Designing a minibinder against thiosulfate sulfurtransferase

A cysteine at the start of a glycine-rich loop is the signature residue of thiosulfate sulfurtransferase, the sulfur-transferring enzyme targeted here by a helical, 88-residue minibinder. All structures and binding outcomes below came from computation, and none was measured.

Target sequence: MVKFISVNELKERLSGGQQSYVLADCRFLLNDPAAGEAVYAAGHIPGAVYVHLERDLSGPKRPDGAGGRHPLPDPSKLAVRLGSLGIGNGTTVIAYDDQGGAYAARLMWLLQWLGHDGERLIAAGGFAAWQASGGESSAAVPSPAAVQFTPHVQEGLAVDAAYVRERIGRSDVTIIDSREAPRYRGEIEPIDPKAGHVPSAINRFWKEGFDEDGMLKPARSQLERFAGLAADDEIIVYCGSGVTATPNFFALQSAGFTNVKLYAGSWSDWISYEGNAVATGEEE

Starting design: MFEELLEKFERFVKRMGPNDASVAMMAKSIALMVLEKGIKDPALREFFKDLIDLSGETGYAKILSEKFKEMGPEALKVFFDALNEMQQ

Computed backbone of the complex, before any changes:
Amino acid sequence: MVKFISVNELKERLSGGQQSYVLADCRFLLNDPAAGEAVYAAGHIPGAVYVHLERDLSGPKRPDGAGGRHPLPDPSKLAVRLGSLGIGNGTTVIAYDDQGGAYAARLMWLLQWLGHDGERLIAAGGFAAWQASGGESSAAVPSPAAVQFTPHVQEGLAVDAAYVRERIGRSDVTIIDSREAPRYRGEIEPIDPKAGHVPSAINRFWKEGFDEDGMLKPARSQLERFAGLAADDEIIVYCGSGVTATPNFFALQSAGFTNVKLYAGSWSDWISYEGNAVATGEEE
Amino acid sequence: MFEELLEKFERFVKRMGPNDASVAMMAKSIALMVLEKGIKDPALREFFKDLIDLSGETGYAKILSEKFKEMGPEALKVFFDALNEMQQ
Repeated sequence: MVKFISVNELKERLSGGQQSYVLADCRFLLNDPAAGEAVYAAGHIPGAVYVHLERDLSGPKRPDGAGGRHPLPDPSKLAVRLGSLGIGNGTTVIAYDDQGGAYAARLMWLLQWLGHDGERLIAAGGFAAWQASGGESSAAVPSPAAVQFTPHVQEGLAVDAAYVRERIGRSDVTIIDSREAPRYRGEIEPIDPKAGHVPSAINRFWKEGFDEDGMLKPARSQLERFAGLAADDEIIVYCGSGVTATPNFFALQSAGFTNVKLYAGSWSDWISYEGNAVATGEEE
Repeated sequence: MFEELLEKFERFVKRMGPNDASVAMMAKSIALMVLEKGIKDPALREFFKDLIDLSGETGYAKILSEKFKEMGPEALKVFFDALNEMQQ
């Protein structure tokens, strides 16, 4: 579970002392992987550590494309990195980014995947909202005391292409494409070499789960977005590379859906297998 | 700075892989997104239409780079703004 918090709630939590939390700056640009760390170095919320999508929250890409553009990291390597940032199993983690919370949500999904049992909070509106509220900026890089993070992999939270293939067309499984509708329909594809979607997938664009302030919409609004899904059916969310599907994962959890899984390799993985079918347009 | 934008563009194109078809799909998609939003500048509008029209040409990645160098920094800014609107 993740909670989206306002800038005002963030300020309240930060004023209570830093020993009770770790604050993570997850700013990242897909087309310029160095940009997030550069803006972090120029200024960030005081006390924030930098967390990099590709270096920290992803494993190495395979030459054949299998696993997608942001494959899941090795659990032991991620656990060491989390511990080096002061994140233990029960640590409150607060994260922000500049892309609607999607990169912060990737961190939170990975924490849940490894059995983290502390609070997981995303600051709505990111660094821009912090600055607009009069929040101070710091260039100081913190040196948190290292702790141990012990990974307890939640095996059922992530699925691969073979798992998804076996569930195409099943009435008790829903596959959700979290990307923009034109990419889902196959009309545009500015990132991956093939356009379209996984057969049987429906489209629920992840940004529609959020209001103008970057807060997650209430559970009733999420139930409307996901109308027609049974609460105990198996639900598999994906996107291009397993990042922007994580906001939909948490939106579903917030609405009471109990059997939600991430297809972590997502579209970029799916299209790396010649035998995988591609659908376009709407599903019937 | 324009040189910095060109370097970012060339790095991005290299990330698309070694073939013109992938680069053409990317550039055509972004040009369609830009044109759908509407561009008031007639020169920029024509530029993005040309990117679509040329997307079938052999050596498209090189043609694309030359087109952006010739057009200047505003075209690259419009291109990257559209790309940044897309999520992973």

In the starting model, the binder's helices 1 and 5 met the target around Asn31, and helix 2 lay along the target's Ile188 to Pro190. The binder's C-terminal tail reached the loop following the target's Cys239. Each trial was built on the best design so far and compared with it, and every substitution was in the binder.

Trial 1. Arg11Lys and Phe12Ile, in helix 1, left the prediction essentially unchanged. Arg11 had only grazed the target's Asp32, while Phe12 had rested against its Asn31. Neither replacement made a steady contact, suggesting that the old contacts contributed little. The substitutions were not kept.

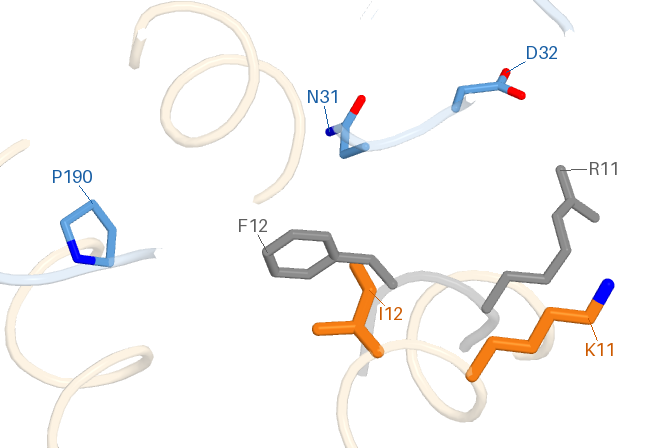
Phe12Ile and Arg11Lys with the target's Asn31, Asp32 and Pro190, showing old side chains in gray, new ones in orange and target residues in blue. Throughout, dashed lines are the polar contacts of just the one model drawn; the text follows the consensus of the predictions, so the two can differ.

Trial 2. Lys8His in helix 1 and Asn84Leu in helix 5 were computed to be unfavorable together, and were dropped. Lys8 had formed a salt bridge with the target's Asp32, and Asn84 a hydrogen bond with its Asn31. Histidine is mostly neutral and leucine's side chain cannot hydrogen-bond, so either could have been responsible. The variant could not be placed reliably on the target.

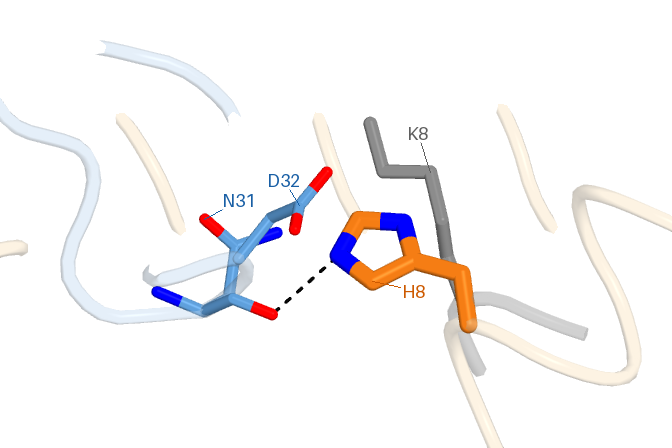
Lys8His with the target's Asn31 and Asp32.

Trial 3. With Arg15Lys in helix 1 and Phe80Leu in helix 5, the modelled interface deteriorated, and both were discarded. Arg15 had engaged the target's Leu30 backbone, Pro33 and Glu54, while Phe80 lay against its Asn31. Lysine keeps the charge but lacks arginine's broad hydrogen-bonding group. With two changes and no dependable binding pose, the cause remained open.

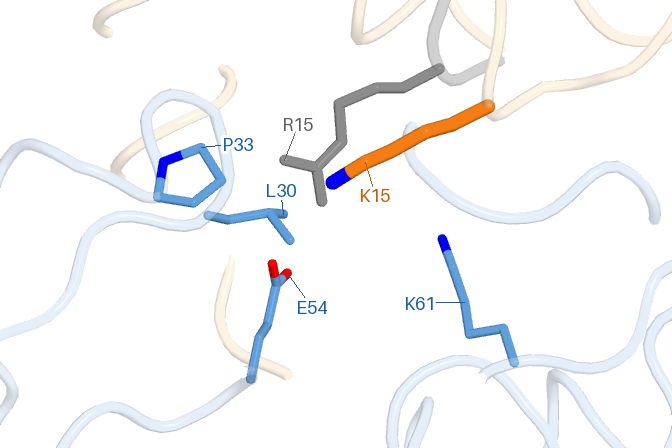
Arg15Lys with the target's Leu30, Pro33, Glu54 and Lys61.

Trial 4. Ser22His, in helix 2, came out ahead in the prediction and was carried forward. Serine had scarcely reached the target's Pro193. Histidine packed against Asp192 and Pro193 and hydrogen-bonded to the Ile191 backbone, so its larger, polar ring probably bridged a gap that serine could not.

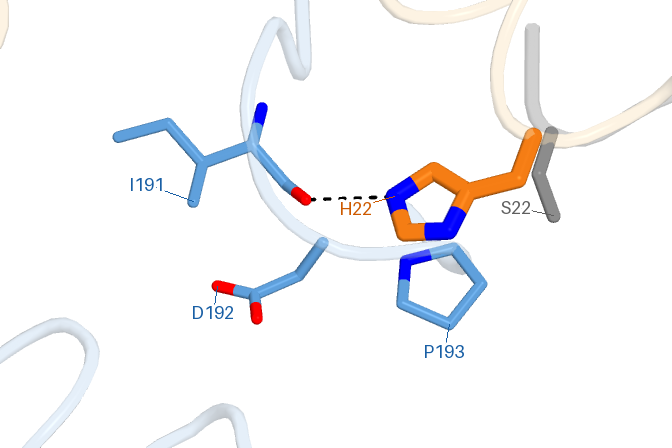
Ser22His with the target's Ile191, Asp192 and Pro193.

Trial 5. Leu32Val, in helix 2, was computed to be neutral and was not retained. Both side chains touched the target's Ile188, and this hydrophobic contact apparently did not need leucine's extra length.

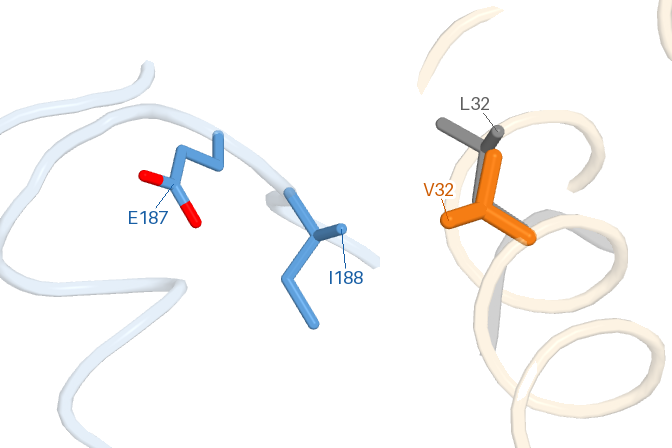
Leu32Val with the target's Glu187 and Ile188.

Trial 6. The modelled interface improved with Gln88Asp, at the binder's C-terminus, which joined the best design so far. Glutamine had packed against the target's Leu30, Tyr103, Val243 and Thr244 and hydrogen-bonded to Arg69 and Tyr103. Aspartate formed a salt bridge with Arg69 and hydrogen bonds to the Ser241 side chain and the backbones of Ser241 and Val243. Backbone NH groups in such loops often cradle anions, which could explain why a short carboxylate suited this one.

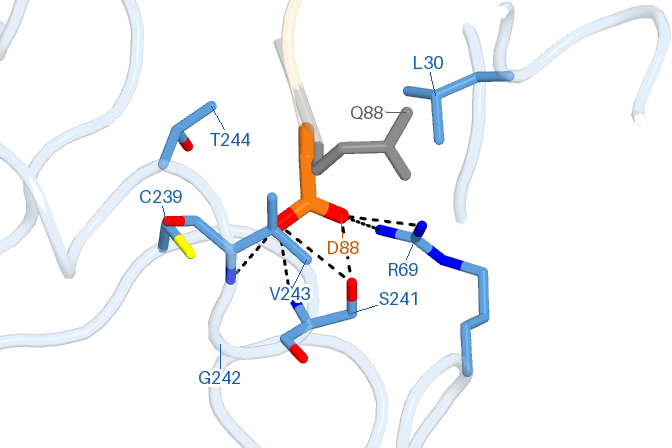
Gln88Asp with the target's Arg69, Cys239, Ser241, Val243 and Thr244.

Trial 7. Ser29Ala, in helix 2, came out behind in the prediction and was set aside. Alanine preserved the packing against the target's Ile188, Glu189 and Pro190 but lost serine's hydrogen bond to the Glu189 backbone. The missing hydroxyl was the likely cost.

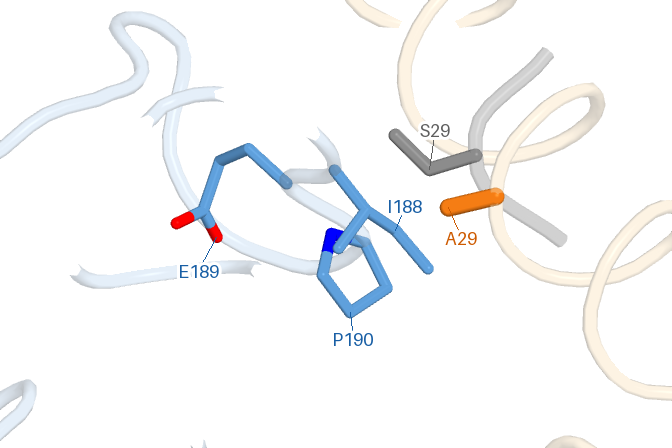
Ser29Ala with the target's Ile188, Glu189 and Pro190.

Trial 8. Gln87Arg, in the tail, was computed to be unfavorable and was not kept. Glutamine had packed against the target's Trp206, with its backbone bonded to Arg183. Arginine instead met Gln99 and Thr244 and brought a positive charge near the target's Lys207. Repulsion may have hurt, as may the accompanying shift in the contacts of the binder's Asp88.

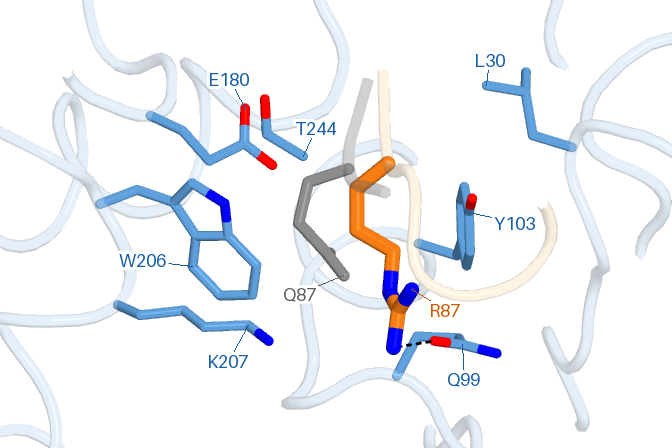
Gln87Arg with the target's Gln99, Trp206, Lys207 and Thr244.

Trial 9. Ser29Asn, in helix 2, made the modelled interface deteriorate sharply and was rejected. Serine had sat against the target's Ile188 to Pro190, bonded to its backbone, whereas the asparagine variant found no convincing pose. Taken with the alanine result, this suggested that the position needed a side chain both small and able to hydrogen-bond.

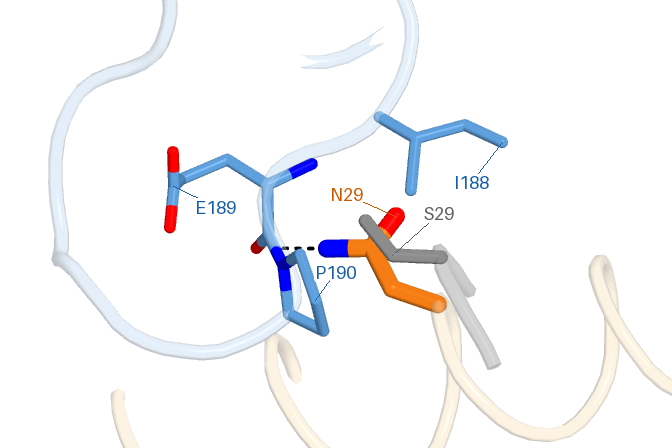
Ser29Asn with the target's Ile188, Glu189 and Pro190.

Trial 10. Lys8Arg in helix 1 and Met86Phe in the tail came out far ahead in the prediction, and both were carried forward. Arg8 stayed against the target's Asp32 but traded lysine's salt bridge for a hydrogen bond to Asn31. Phe86 kept methionine's contacts with the target's Glu180, Arg183 and Pro190 and added Ile188 and Ile191. The ring plausibly filled this partly hydrophobic patch better, but neither substitution was tested alone.

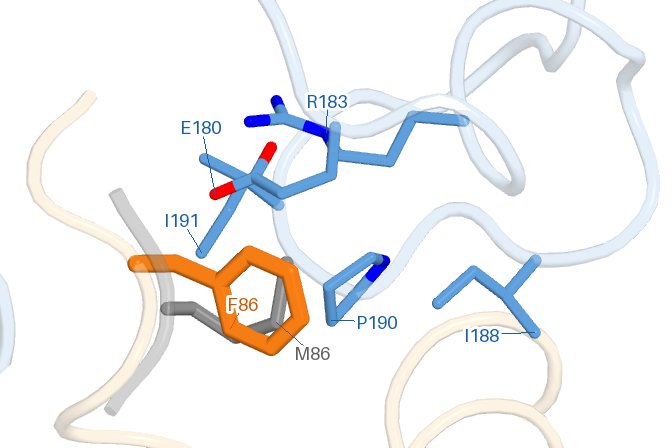
Met86Phe with the target's Glu180, Arg183, Ile188, Pro190 and Ile191.

Trial 11. Met16Glu in helix 1 and Tyr60Phe in helix 4 were computed to be unfavorable, so neither was kept. Met16 had brushed the target's Pro190, and Glu16 only skimmed its Lys61. Position 60 had no lasting target contact in either form. These faint contacts did not explain the result.

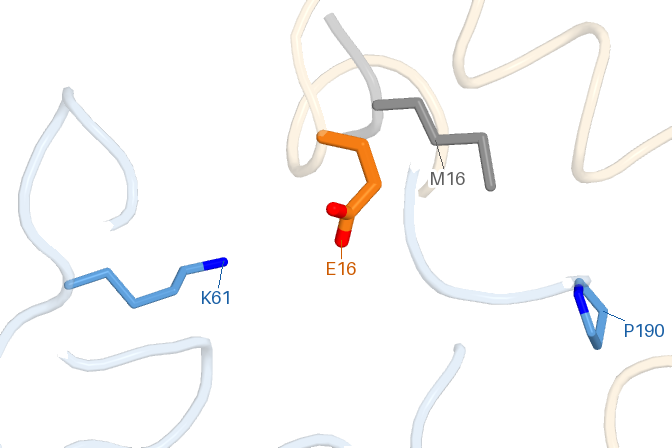
Met16Glu with the target's Lys61 and Pro190.

Trial 12. Under Met25Gln in helix 2 and Asp88Ser in the tail, the modelled interface deteriorated, and the pair was dropped. Gln25 gained hydrogen bonds to the target's backbone at Glu189 and Asp192 but lost methionine's packing against Pro193 and Lys194. Ser88 bonded to the target's Arg69, His70 and Ser241, yet lacked aspartate's charge and its bonds to the Gly240, Val243 and Thr244 backbone. Either loss could have outweighed the gains.

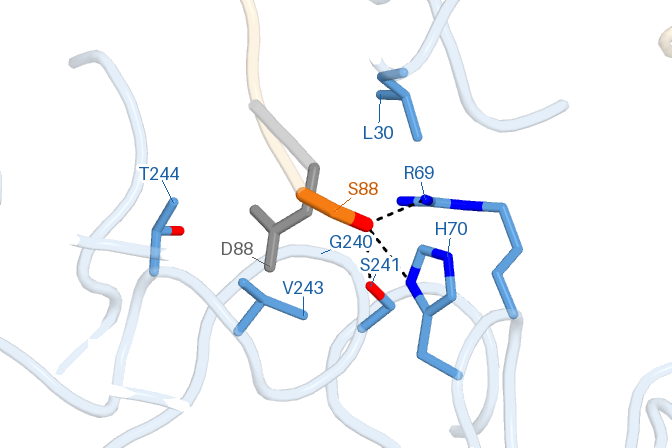
Asp88Ser with the target's Arg69, His70, Gly240, Ser241, Val243 and Thr244.

Trial 13. His22Glu in helix 2 and Phe86Arg in the tail came out far behind in the prediction and were discarded. Glu22 touched the target's Pro193 but lost histidine's bond to the Ile191 backbone and its packing against Asp192, a like charge for glutamate. Arg86 gained a salt bridge with the target's Glu180 while giving up Arg183, Ile188 and Pro190. The new ion pair evidently could not offset the combined losses.

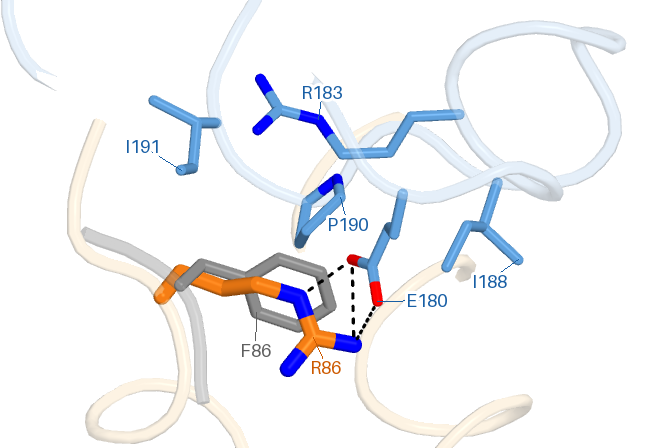
Phe86Arg with the target's Glu180, Arg183, Ile188, Pro190 and Ile191.

Trial 14. Arg15Asp, in helix 1, was computed to be unfavorable and was not adopted. Arginine had packed against the target's Pro33 and paired with Glu54, despite lying near the positive Lys61. Aspartate held no steady contact, probably being too short to reach and of the same charge as Glu54.

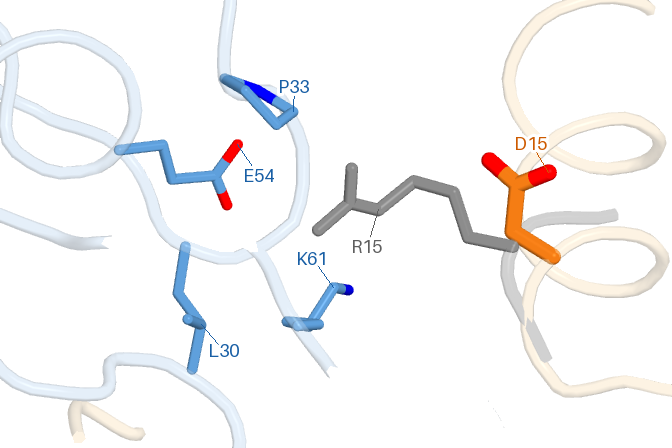
Arg15Asp with the target's Leu30, Pro33, Glu54 and Lys61.

Trial 15. Met26Phe in helix 2 and Asp88Glu in the tail caused the modelled interface to deteriorate greatly, and both were rejected. Phe26 met the target's Pro190, as methionine had. Glu88 formed a salt bridge with the target's Arg69 but lost aspartate's side-chain bonds to the backbone between Gly240 and Thr244. The longer acid may have fitted that loop poorly, although crowding by Phe26 could not be excluded.

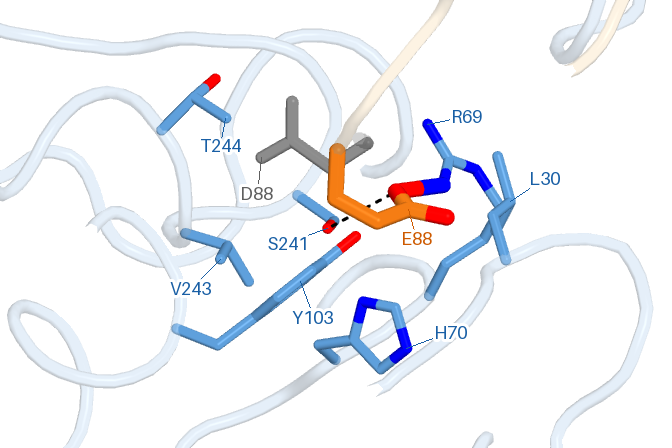
Asp88Glu with the target's Arg69, His70, Ser241, Val243 and Thr244.

Trial 16. Lys69Arg, in the binder's helix 4, made no appreciable difference to the prediction and was left out. Neither side chain steadily touched the target, consistent with a position outside the interface.

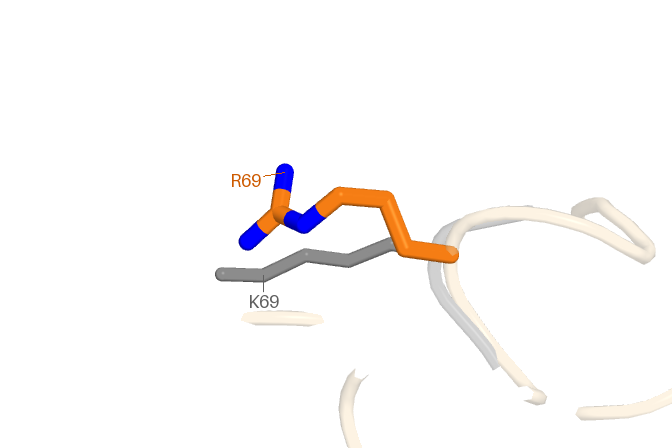
Lys69Arg, with no target residue close enough to be drawn.

Trial 17. Met16Glu alone, in helix 1, came out behind in the prediction and was not kept. A glancing contact with the target's Pro190 gave way to an equally faint one with its Arg69, which explained little. The substitution was thus unfavorable even without Tyr60Phe, perhaps because the binder's own packing tolerated a charge here poorly.

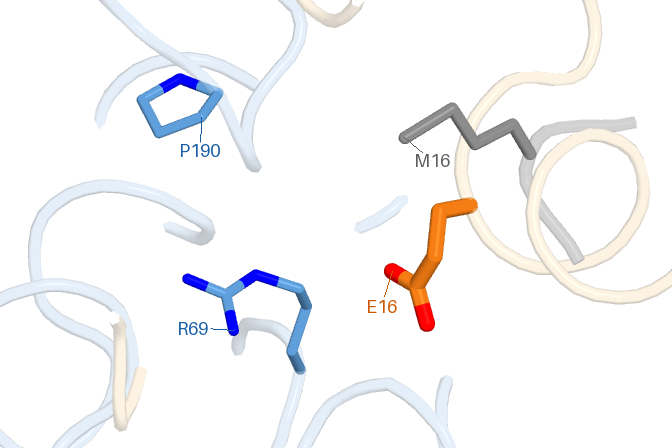
Met16Glu with the target's Arg69 and Pro190.

The best design overall emerged in trial 10 and carried Lys8Arg, Ser22His, Met86Phe and Gln88Asp. Its interface was confidently modelled, and it came out far ahead of the starting design in the prediction.

Final design: MFEELLERFERFVKRMGPNDAHVAMMAKSIALMVLEKGIKDPALREFFKDLIDLSGETGYAKILSEKFKEMGPEALKVFFDALNEFQD

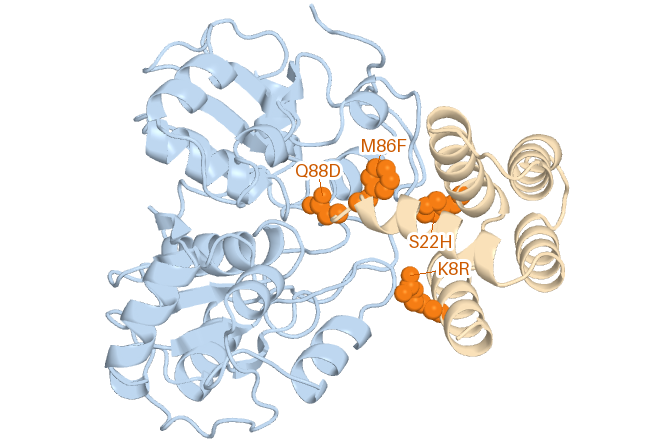
The whole final complex, with the target in pale blue, the binder in pale orange and side chains that differ from the start as orange spheres.

The predictions favored a binder whose tail placed a short acid, Asp88, in the target's Cys239 to Thr244 loop. Designs with glutamine, serine or glutamate there did less well, the last two alongside other changes. They also favored neutral Gln87 over arginine near the target's Lys207, and a design pairing aromatic Phe86, against the target's Ile188, Pro190 and Ile191, with Arg8 beside its Asn31.

Along helix 2, the preferred side chains combined close fit with hydrogen bonds to the target's backbone: a small hydroxyl at Ser29 and a polar ring at His22. In helix 1, the predictions favored a long, positive Arg15 facing the target's Glu54. They argued against acids at binder positions 15 and 16, against removing or enlarging the polar group of Ser29, and against trading close packing for an isolated salt bridge. Binder positions 11, 12, 32 and 69 tolerated the substitutions tried, with no computed gain.